Side-chain chemistry at a nanobody interface with a HEAT repeat domain

A protein surface that mixes nonpolar and charged side chains poses a double problem: a partner must shield the former from water without leaving the latter stranded. The helical site considered here, on a HEAT repeat domain-containing protein from Maricaulis, is such a surface, and the binder is a nanobody (VHH). All effects on binding are estimated from computed structures, and neither has been tested by experiment.

Target sequence: MTTKLEPLDIVSLAMECESLDDLTPVLEQAAASQDPWVINAGILAIGHAARRFKSFPLAMKQSLWSRVHDFPDHASNLRGTCLTAQDDIDHFKAKGI

Starting nanobody sequence: EVQLVESGGGLVQAGESLRLSCAASGSIDDYDVMGWYRQPPGKQREGVAAIDGRGNIMYAESVKGRFAISKANAKNTVYLQMNSLRPEDTAVYYCKVISDTPSYWGQGTQVTVSS

The two are predicted to dock like this:
């Protein structure tokens, strides 16, 4: 049985993984979550991917960003986190792949 | 090369509160994540809460609404406020810095919650 996906596990993987291929399945799982903290961690992970690899999985970014409207504005600060991750993408000149 | 010192653990009754502290020495950048993990008796170590240098926060499902993480940037210190403690929160709590490079664990601090 798979272990429940926790926010700390997502961000840890994004910071420690060797490639985007390792990260993509976890981001897919995060984008499907009903827990806004899990989605928030997925969004942060896009920012870390942008910083570390100068690239990010475009389809996963689109899926994660699309989830923001499913939750109230104050739930886990999803909108603010999207701005942070987009700033990372812009700052590190990362490309969607 | 980052050293971590945890403090604040102890023995408390269910429903009470504790505040854990973790002081990091060395260089911590804005992207590094300072977090708390715990290892309950006979179980694997699990993530609890974390905060990064930009203020982004993460919580495990089991502690949402009861635990609050915060950071004192001036001292490179992270606090974990643990409210409404339950016997299942009994564990050794570890501080960790998560970074792009291999990270280190603290020594751990015991939290025991009696019924």
């Amino acid at each position: 049985m798979t272990t429940k996906l926790e926010p700390l596990d997502i961000v840890s993987l994004a910071m420690e993984c060797e490639s985007l291929d390792d990260l993509t399945p976890v981001l897919e799982q995060a984008a499907a979550s009903q827990d806004p903290w899990v989605i928030n961690a997925g969004i942060l992970a896009i920012g870390h991917a942008a910083r570390r690899f100068k690239s990010f999985p475009l389809a996963m970014k689109q899926s994660l960003w699309s989830r923001v409207h499913d939750f109230p504005d104050h739930a886990s600060n999803l909108r603010g986190t999207c701005l942070t991750a987009q700033d990372d993408i812009d700052h590190f000149k990362a490309k969607g792949i | 090369e980052v050293q971590l010192v945890e403090s604040g653990g102890g023995l408390v009754q269910a429903g009470e509160s504790l505040r854990l502290s973790c002081a990091a020495s060395g260089s911590i950048d804005d992207y590094d994540v300072m977090g708390w993990y715990r290892q309950p008796p006979g179980k694997q170590r699990e993530g609890v809460a974390a905060i990064d240098g930009r203020g982004n926060i993460m919580y495990a499902e089991s502690v949402k609404g009861r635990f609050a993480i915060s950071k004192a940037n001036a001292k490179n210190t992270v606090y974990l406020q643990m409210n409404s403690l339950r016997p299942e929160d009994t564990a050794v709590y570890y501080c960790k810095v998560i970074s792009d490079t291999p990270s280190y664990w603290g020594q751990g601090t015991q939290v025991t919650v009696s019924s």

Residues are numbered sequentially along each chain, without an antibody numbering scheme. Every substitution is in the nanobody, and each step is compared with the current lead, the best design up to that point.

The first step is Tyr31→Ile in CDR1, and this variant, set against the starting design, is predicted to be a much weaker binder. Tyr31 lies against target Arg51 and Phe92, whereas the isoleucine variant cannot be placed with confidence. An aromatic ring suits both a guanidinium group and another ring, and a shorter, branched chain may be unable to span them.

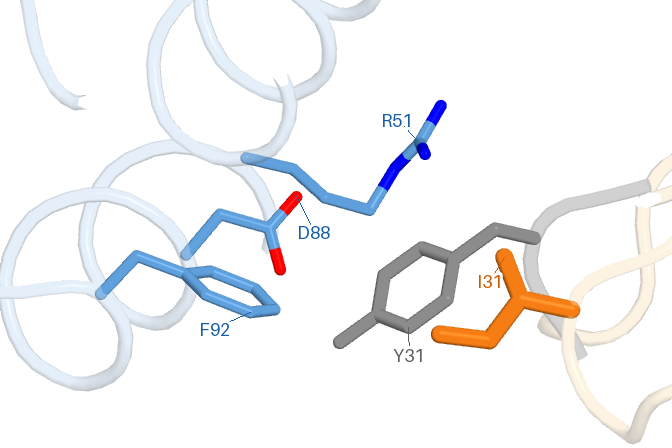
Tyr31→Ile, overlaid on the earlier pose near target Arg51, Asp88 and Phe92, with the old side chain gray, the new one orange and target residues blue. Only one of the repeated predictions is pictured each time, with dashes for its possible hydrogen bonds; the text counts only contacts that most of the models share.

It would seem from the modeling that Ala50→Phe, in CDR2, leaves affinity far lower. The alanine methyl group touches target Leu8, and no reliable complex emerges with phenylalanine. Both side chains are nonpolar, so the likely difficulty is a lack of room for the ring.

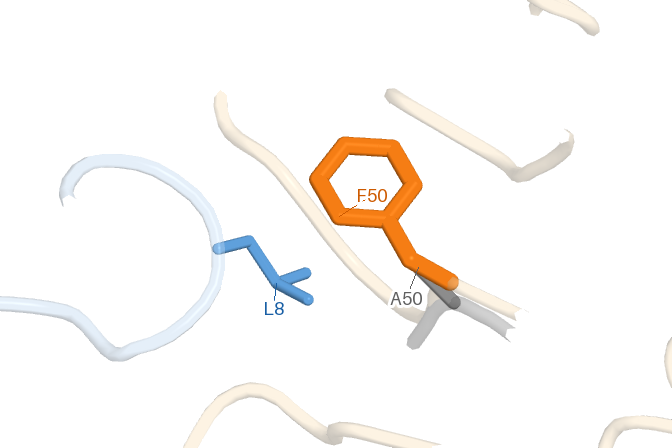
Ala50→Phe beside target Leu8.

Arg54→Val, also in CDR2, appears in the prediction to impair binding severely. Arg54 forms a salt bridge with target Asp88, which a short, uncharged valine cannot replace. The variant's placement is uncertain, but the loss of that ion pair is a plausible cause.

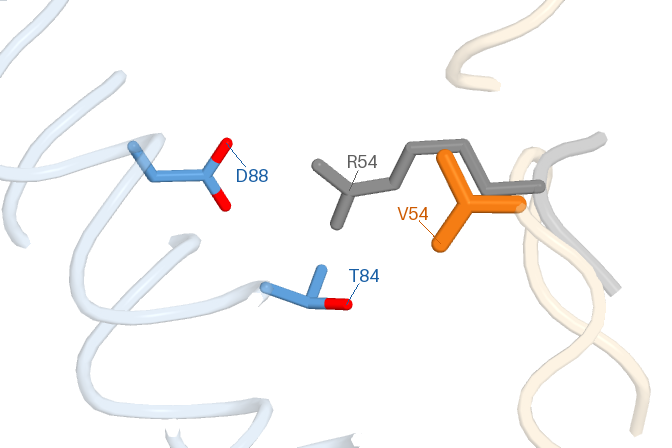
Arg54→Val, overlaid on the earlier pose near target Thr84 and Asp88.

With Thr101→Gly in CDR3, the modeled binder holds the target more firmly, and this design becomes the current lead. Thr101 has no consistent contact, whereas Gly101 makes a hydrogen bond, backbone to backbone, with target Met15. Nanobody Ile98 also gains contact with target Glu16. Glycine's conformational freedom may let the loop settle closer to the helix.

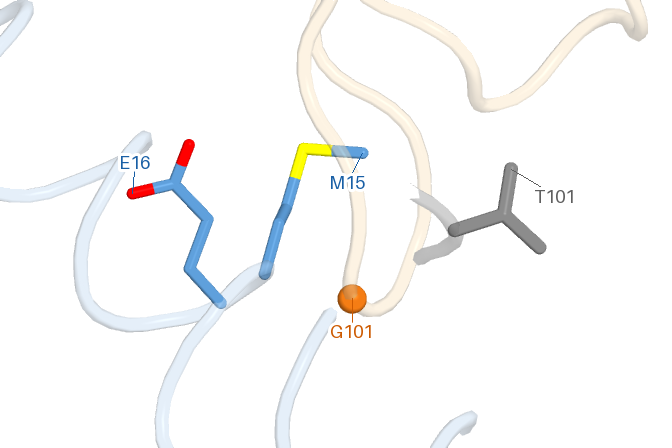
Thr101→Gly near target Met15 and Glu16.

The Asp100→Glu variant in CDR3, set against the current lead, is a weaker binder by calculation. Asp100 forms salt bridges with target Arg51 and Arg52; glutamate keeps the bridge to Arg51 but merely rests against Arg52. The contacts just gained by Gly101 and Ile98 also vanish, suggesting that the extra methylene shifts the loop in this background.

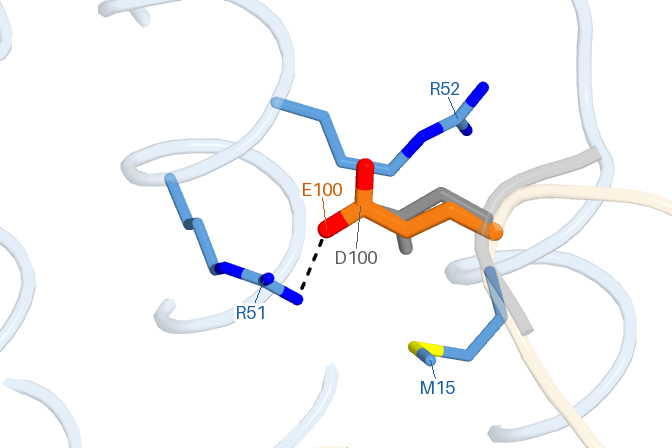
Asp100→Glu with target Met15, Arg51 and Arg52.

Tyr31→Ile, now made in the Gly101 lead, would again seem to leave predicted affinity far lower. The tyrosine's packing against target Arg51 and Phe92 gives way to an unresolved binding mode, so the glycine evidently does not compensate for the missing ring.

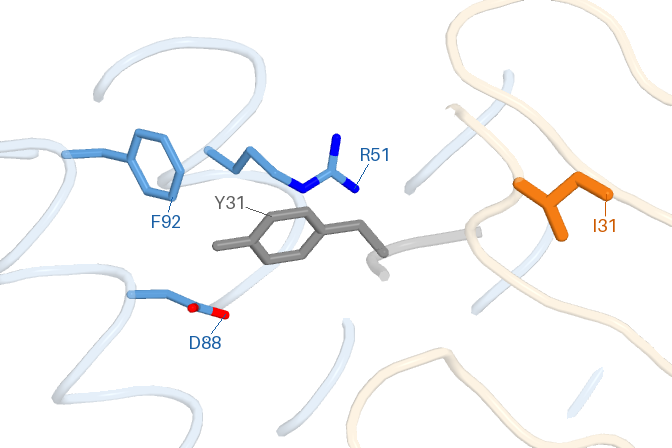
Tyr31→Ile, overlaid on the earlier pose beside target Arg51, Asp88 and Phe92.

Made together, Tyr31→Ile and Asp100→Glu appear to improve computed binding, and both pass into the current lead. Ile31 touches target Arg51 but not Phe92, while Glu100 pairs with Arg51 and leans on Arg52. Nanobody Glu61 gains a backbone hydrogen bond to target Glu6, although the Gly101 hydrogen bond is lost and nanobody Arg54 approaches the like charge of Arg51. Each substitution alone is unfavorable in the same background, so the gain belongs to the pair. They may adjust jointly around Arg51, but the contacts offer no clear explanation.

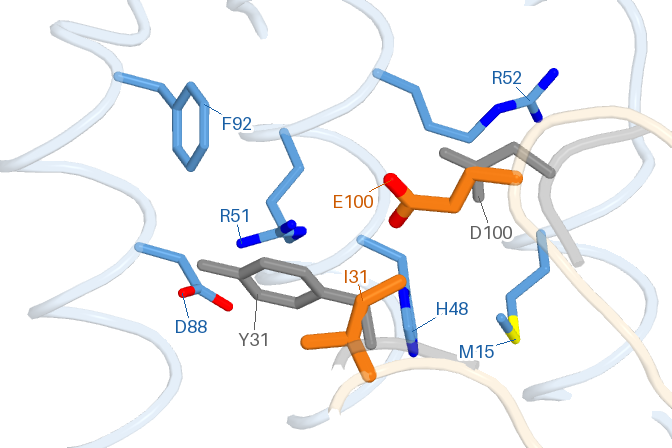
Tyr31→Ile and Asp100→Glu among target Met15, His48, Arg51, Arg52, Asp88 and Phe92.

With Tyr59→Phe in CDR2 and Ile98→Leu in CDR3, the binder is expected to hold the target much less firmly. Position 59 only grazes the target with either ring. Ile98, however, covers target Ser12, Met15 and Glu16, of which leucine retains only Ser12. The salt bridge from nanobody Lys96 to Glu16 disappears, as does the Glu61 hydrogen bond. Altered branching at position 98 is the more obvious suspect, though neither substitution is tested alone.

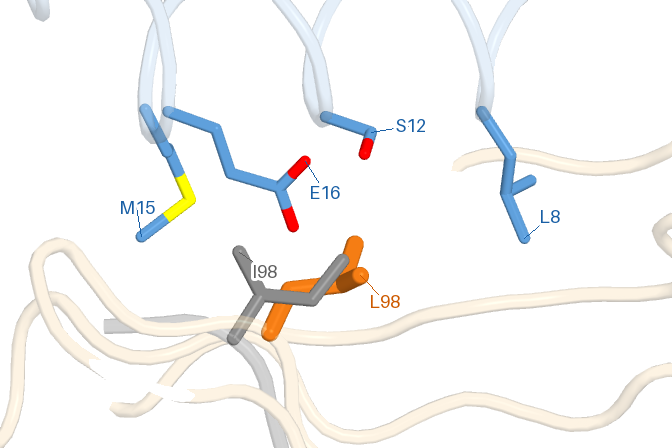
Ile98→Leu with target Leu8, Ser12, Met15 and Glu16.

The variant combining Asn56→Ala in CDR2 with Glu100→Asp is predicted to be far weaker than the current lead. Asn56 packs against target Leu44 and Glu100 engages Arg51 and Arg52, but the variant has no dependable pose. It restores the pairing of Ile31 with Asp100 that has already fared poorly, so the alanine need not be responsible.

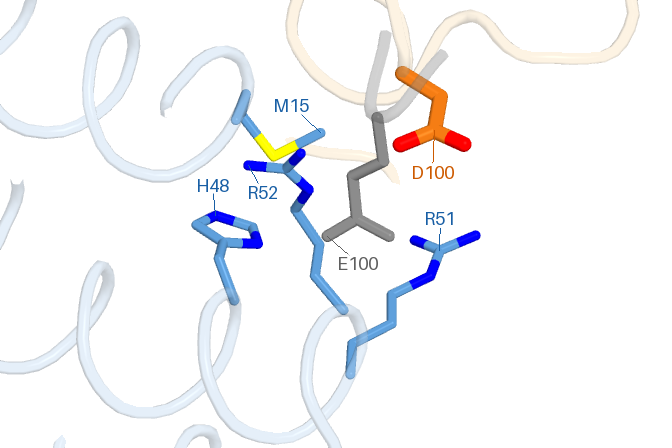
Glu100→Asp near target Met15, His48, Arg51 and Arg52.

The calculation suggests that Met58→Phe, in CDR2, leaves affinity much lower. Met58 lies on a nonpolar patch formed by target Pro7, Leu8 and Val11, and the phenylalanine variant finds no well-defined position. A rigid ring may be harder to accommodate than a flexible thioether in this particular lead.

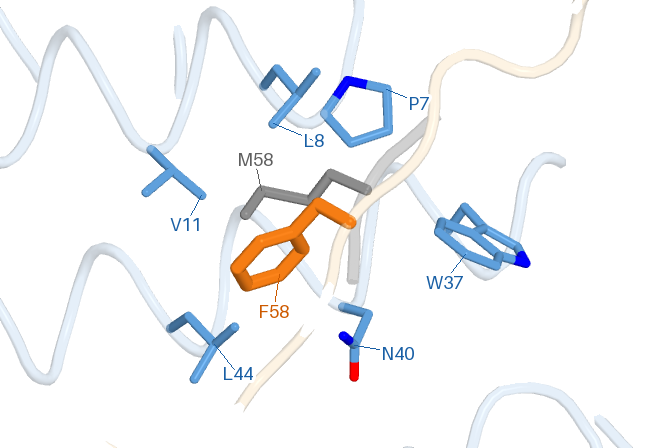
Met58→Phe among target Pro7, Leu8, Val11, Trp37 and Leu44.

Met58→Leu likewise appears to impair modeled binding greatly. Leucine keeps the same patch and adds target Ala41, while nanobody Tyr59 meets target Trp37. Elsewhere, however, Lys96 and Ile98 both lose target Glu16, and Glu61 loses its hydrogen bond. A good local fit may thus displace the nanobody enough to break distant interactions.

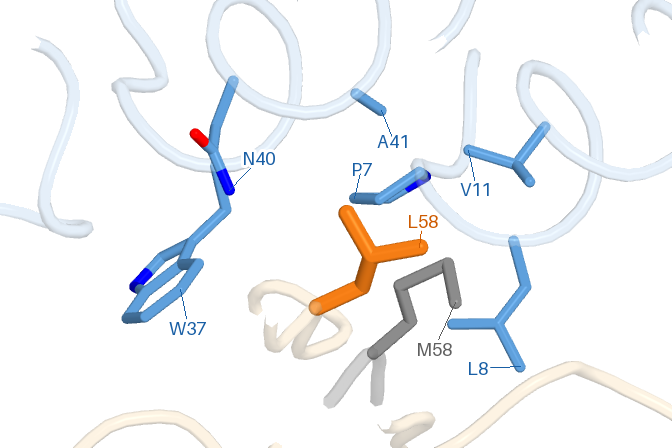
Met58→Leu among target Pro7, Leu8, Val11, Trp37 and Ala41.

With Glu100→Tyr, the binder is predicted to hold the target more firmly, giving a new lead. The salt bridge to target Arg51 is surrendered, but the tyrosine packs against Met15, His48, Arg51 and Arg52 and forms hydrogen bonds with His48 and Arg51. Nanobody Ile57 and Tyr59 also reach target Trp37, and framework Lys64 pairs with target Asp35. A broad ring with a polar tip seems to serve this mixed surface better than a carboxylate does.

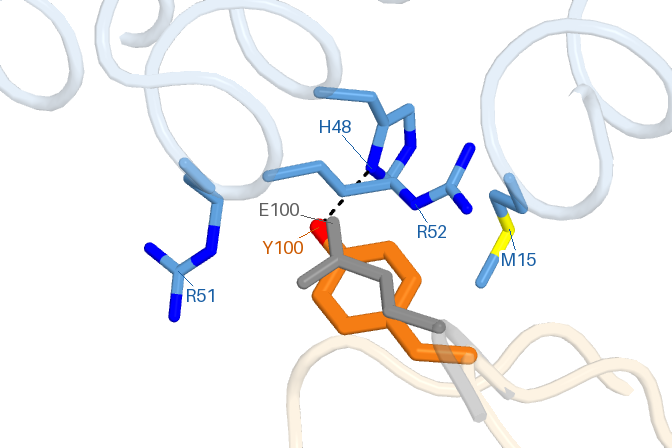
Glu100→Tyr with target Met15, His48, Arg51 and Arg52.

The Ser99→Tyr variant in CDR3, set against the current lead, is computed to be a much weaker binder. Ser99 only brushes target Met15 and Glu16, and with tyrosine the complex becomes uncertain. Slight contact need not imply free space, and the ring may disturb the loop between Ile98 and Tyr100.

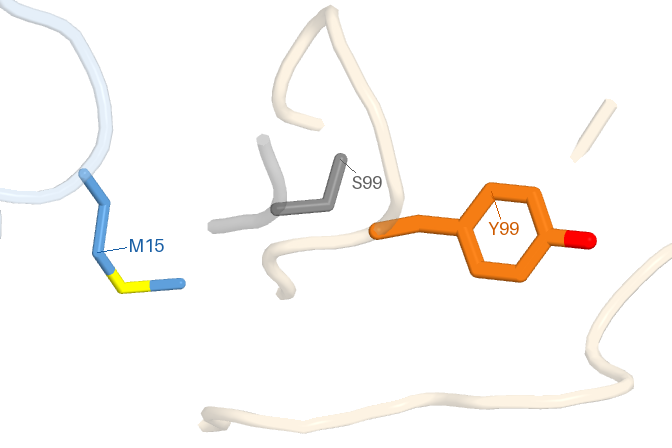
Ser99→Tyr, overlaid on the earlier pose near target Met15.

It would seem that Val33→Trp, in CDR1, also leaves predicted affinity far lower. Val33 sits against target Met15, and the tryptophan variant yields no trustworthy arrangement. With Ile98 and Tyr100 already on that methionine, an indole probably overcrowds the site.

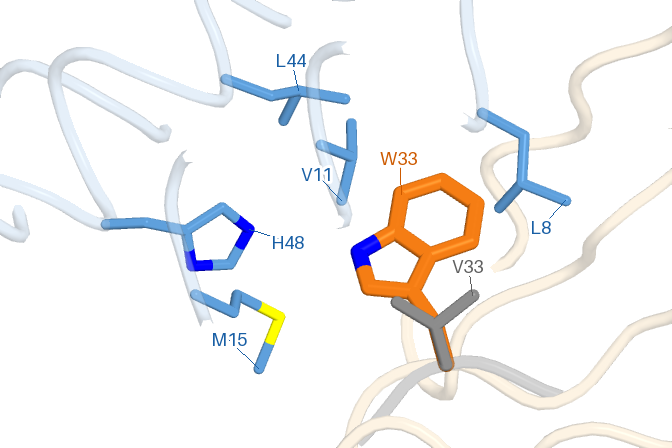
Val33→Trp among target Leu8, Val11, Met15, Leu44 and His48.

Asn56→Lys appears to impair binding severely in the model. The compact, neutral asparagine rests on target Leu44, whereas the lysine variant cannot be positioned reliably. A longer side chain bringing a charge toward a leucine could incur both steric and desolvation costs.

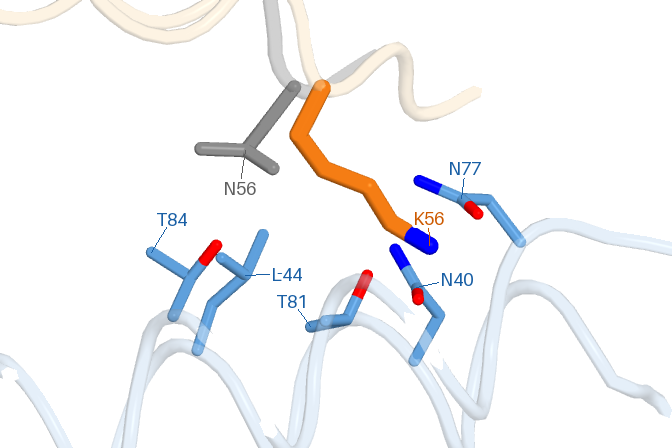
Asn56→Lys, overlaid on the earlier pose near target Asn40, Leu44 and Thr84.

With Tyr100→Gln, the binder is expected to hold the target far less firmly. No credible pose replaces the tyrosine's contacts with target Met15, His48, Arg51 and Arg52. Glutamine can form hydrogen bonds, but it has neither the ring's surface nor the charge of the earlier acids, so polarity alone seems insufficient.

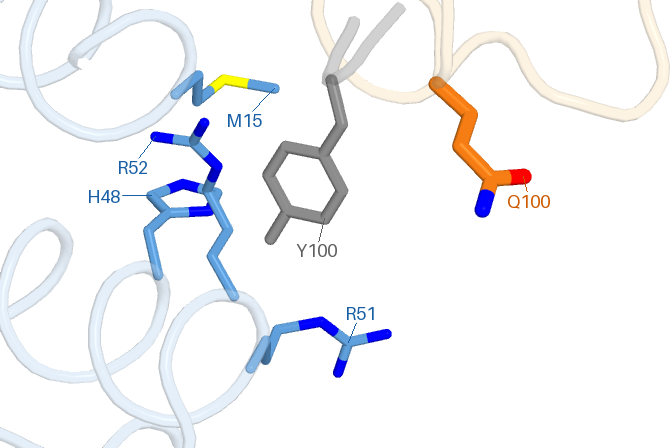
Tyr100→Gln, overlaid on the earlier pose beside target Met15, His48, Arg51 and Arg52.

The Met58→Phe variant, now set against the Tyr100 lead, is predicted to be a stronger binder and becomes the current lead. The ring retains target Pro7, Leu8 and Val11 and extends to Leu44, although the contacts of Ile57 and Tyr59 with Trp37 and the Lys64 salt bridge are lost. This background differs from that of the earlier attempt only at position 100, so the tyrosine presumably stabilizes an orientation in which the phenylalanine fits.

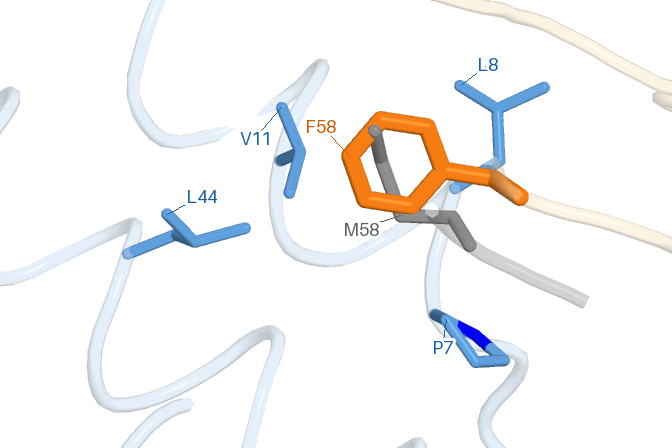
Met58→Phe with target Pro7, Leu8, Val11 and Leu44.

Ala50→Gly would seem to leave computed affinity about where it was, and alanine is retained. Removing the methyl group reduces the packing on target Leu8 to a glancing contact. Given the earlier phenylalanine result, smallness probably matters more here than the contact itself.

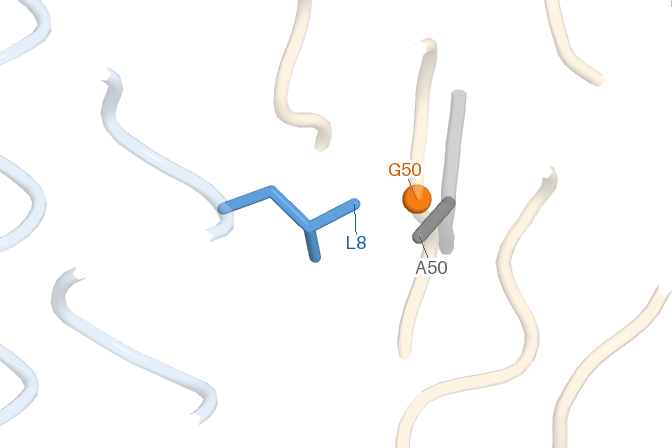
Ala50→Gly beside target Leu8.

Tyr59→Asn appears to have little effect on predicted binding, and the current lead stands. Tyrosine skims target Glu6, and asparagine skims Glu6 and Pro7, consistent with a peripheral position in this design.

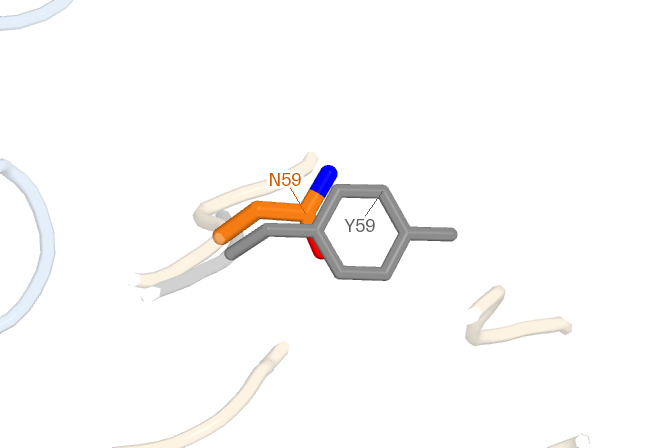
Tyr59→Asn, with no target residue near enough to be drawn.

The best design overall carries Tyr31→Ile, Met58→Phe, Asp100→Tyr and Thr101→Gly. Its interface is modeled with confidence, and it is predicted to bind far better than the starting nanobody.

Final nanobody sequence: EVQLVESGGGLVQAGESLRLSCAASGSIDDIDVMGWYRQPPGKQREGVAAIDGRGNIFYAESVKGRFAISKANAKNTVYLQMNSLRPEDTAVYYCKVISYGPSYWGQGTQVTVSS

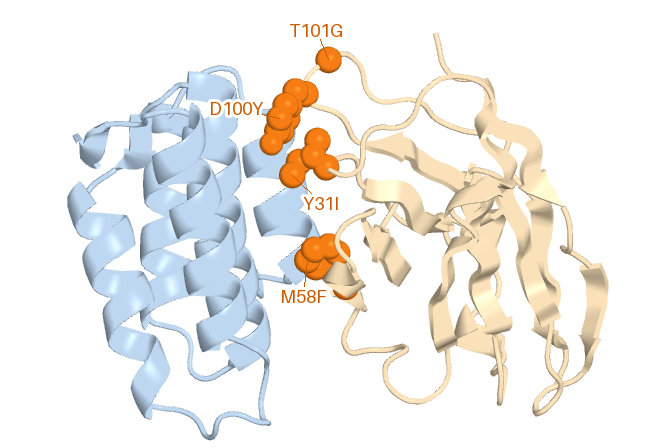
The final complex, with the target pale blue, the nanobody pale orange and side chains that differ from the start as orange spheres.

The predictions favor a binder that covers two regions of this target with aromatic rings. Tyrosine at nanobody position 100 suits the mixed surface of Met15, His48, Arg51 and Arg52, and, once it is present, phenylalanine at 58 suits the nonpolar patch of Pro7, Leu8, Val11 and Leu44. Around these, the models favor Val33 and Ile98 against target Met15, a compact, neutral residue at 56 against Leu44, and glycine at 101. Positive charges at 54 and 96 complement target Asp88 and Glu16. Position 50 should stay small, while 59 seems tolerant.

The changes to avoid are bulky rings at 33, 50 and 99, lysine at 56, glutamine at 100, and substitutions that cost the salt bridges to Asp88 or Glu16. Isoleucine at 31 is disfavored while aspartate occupies 100, and, like phenylalanine at 58, it has to be judged together with the residue at that position.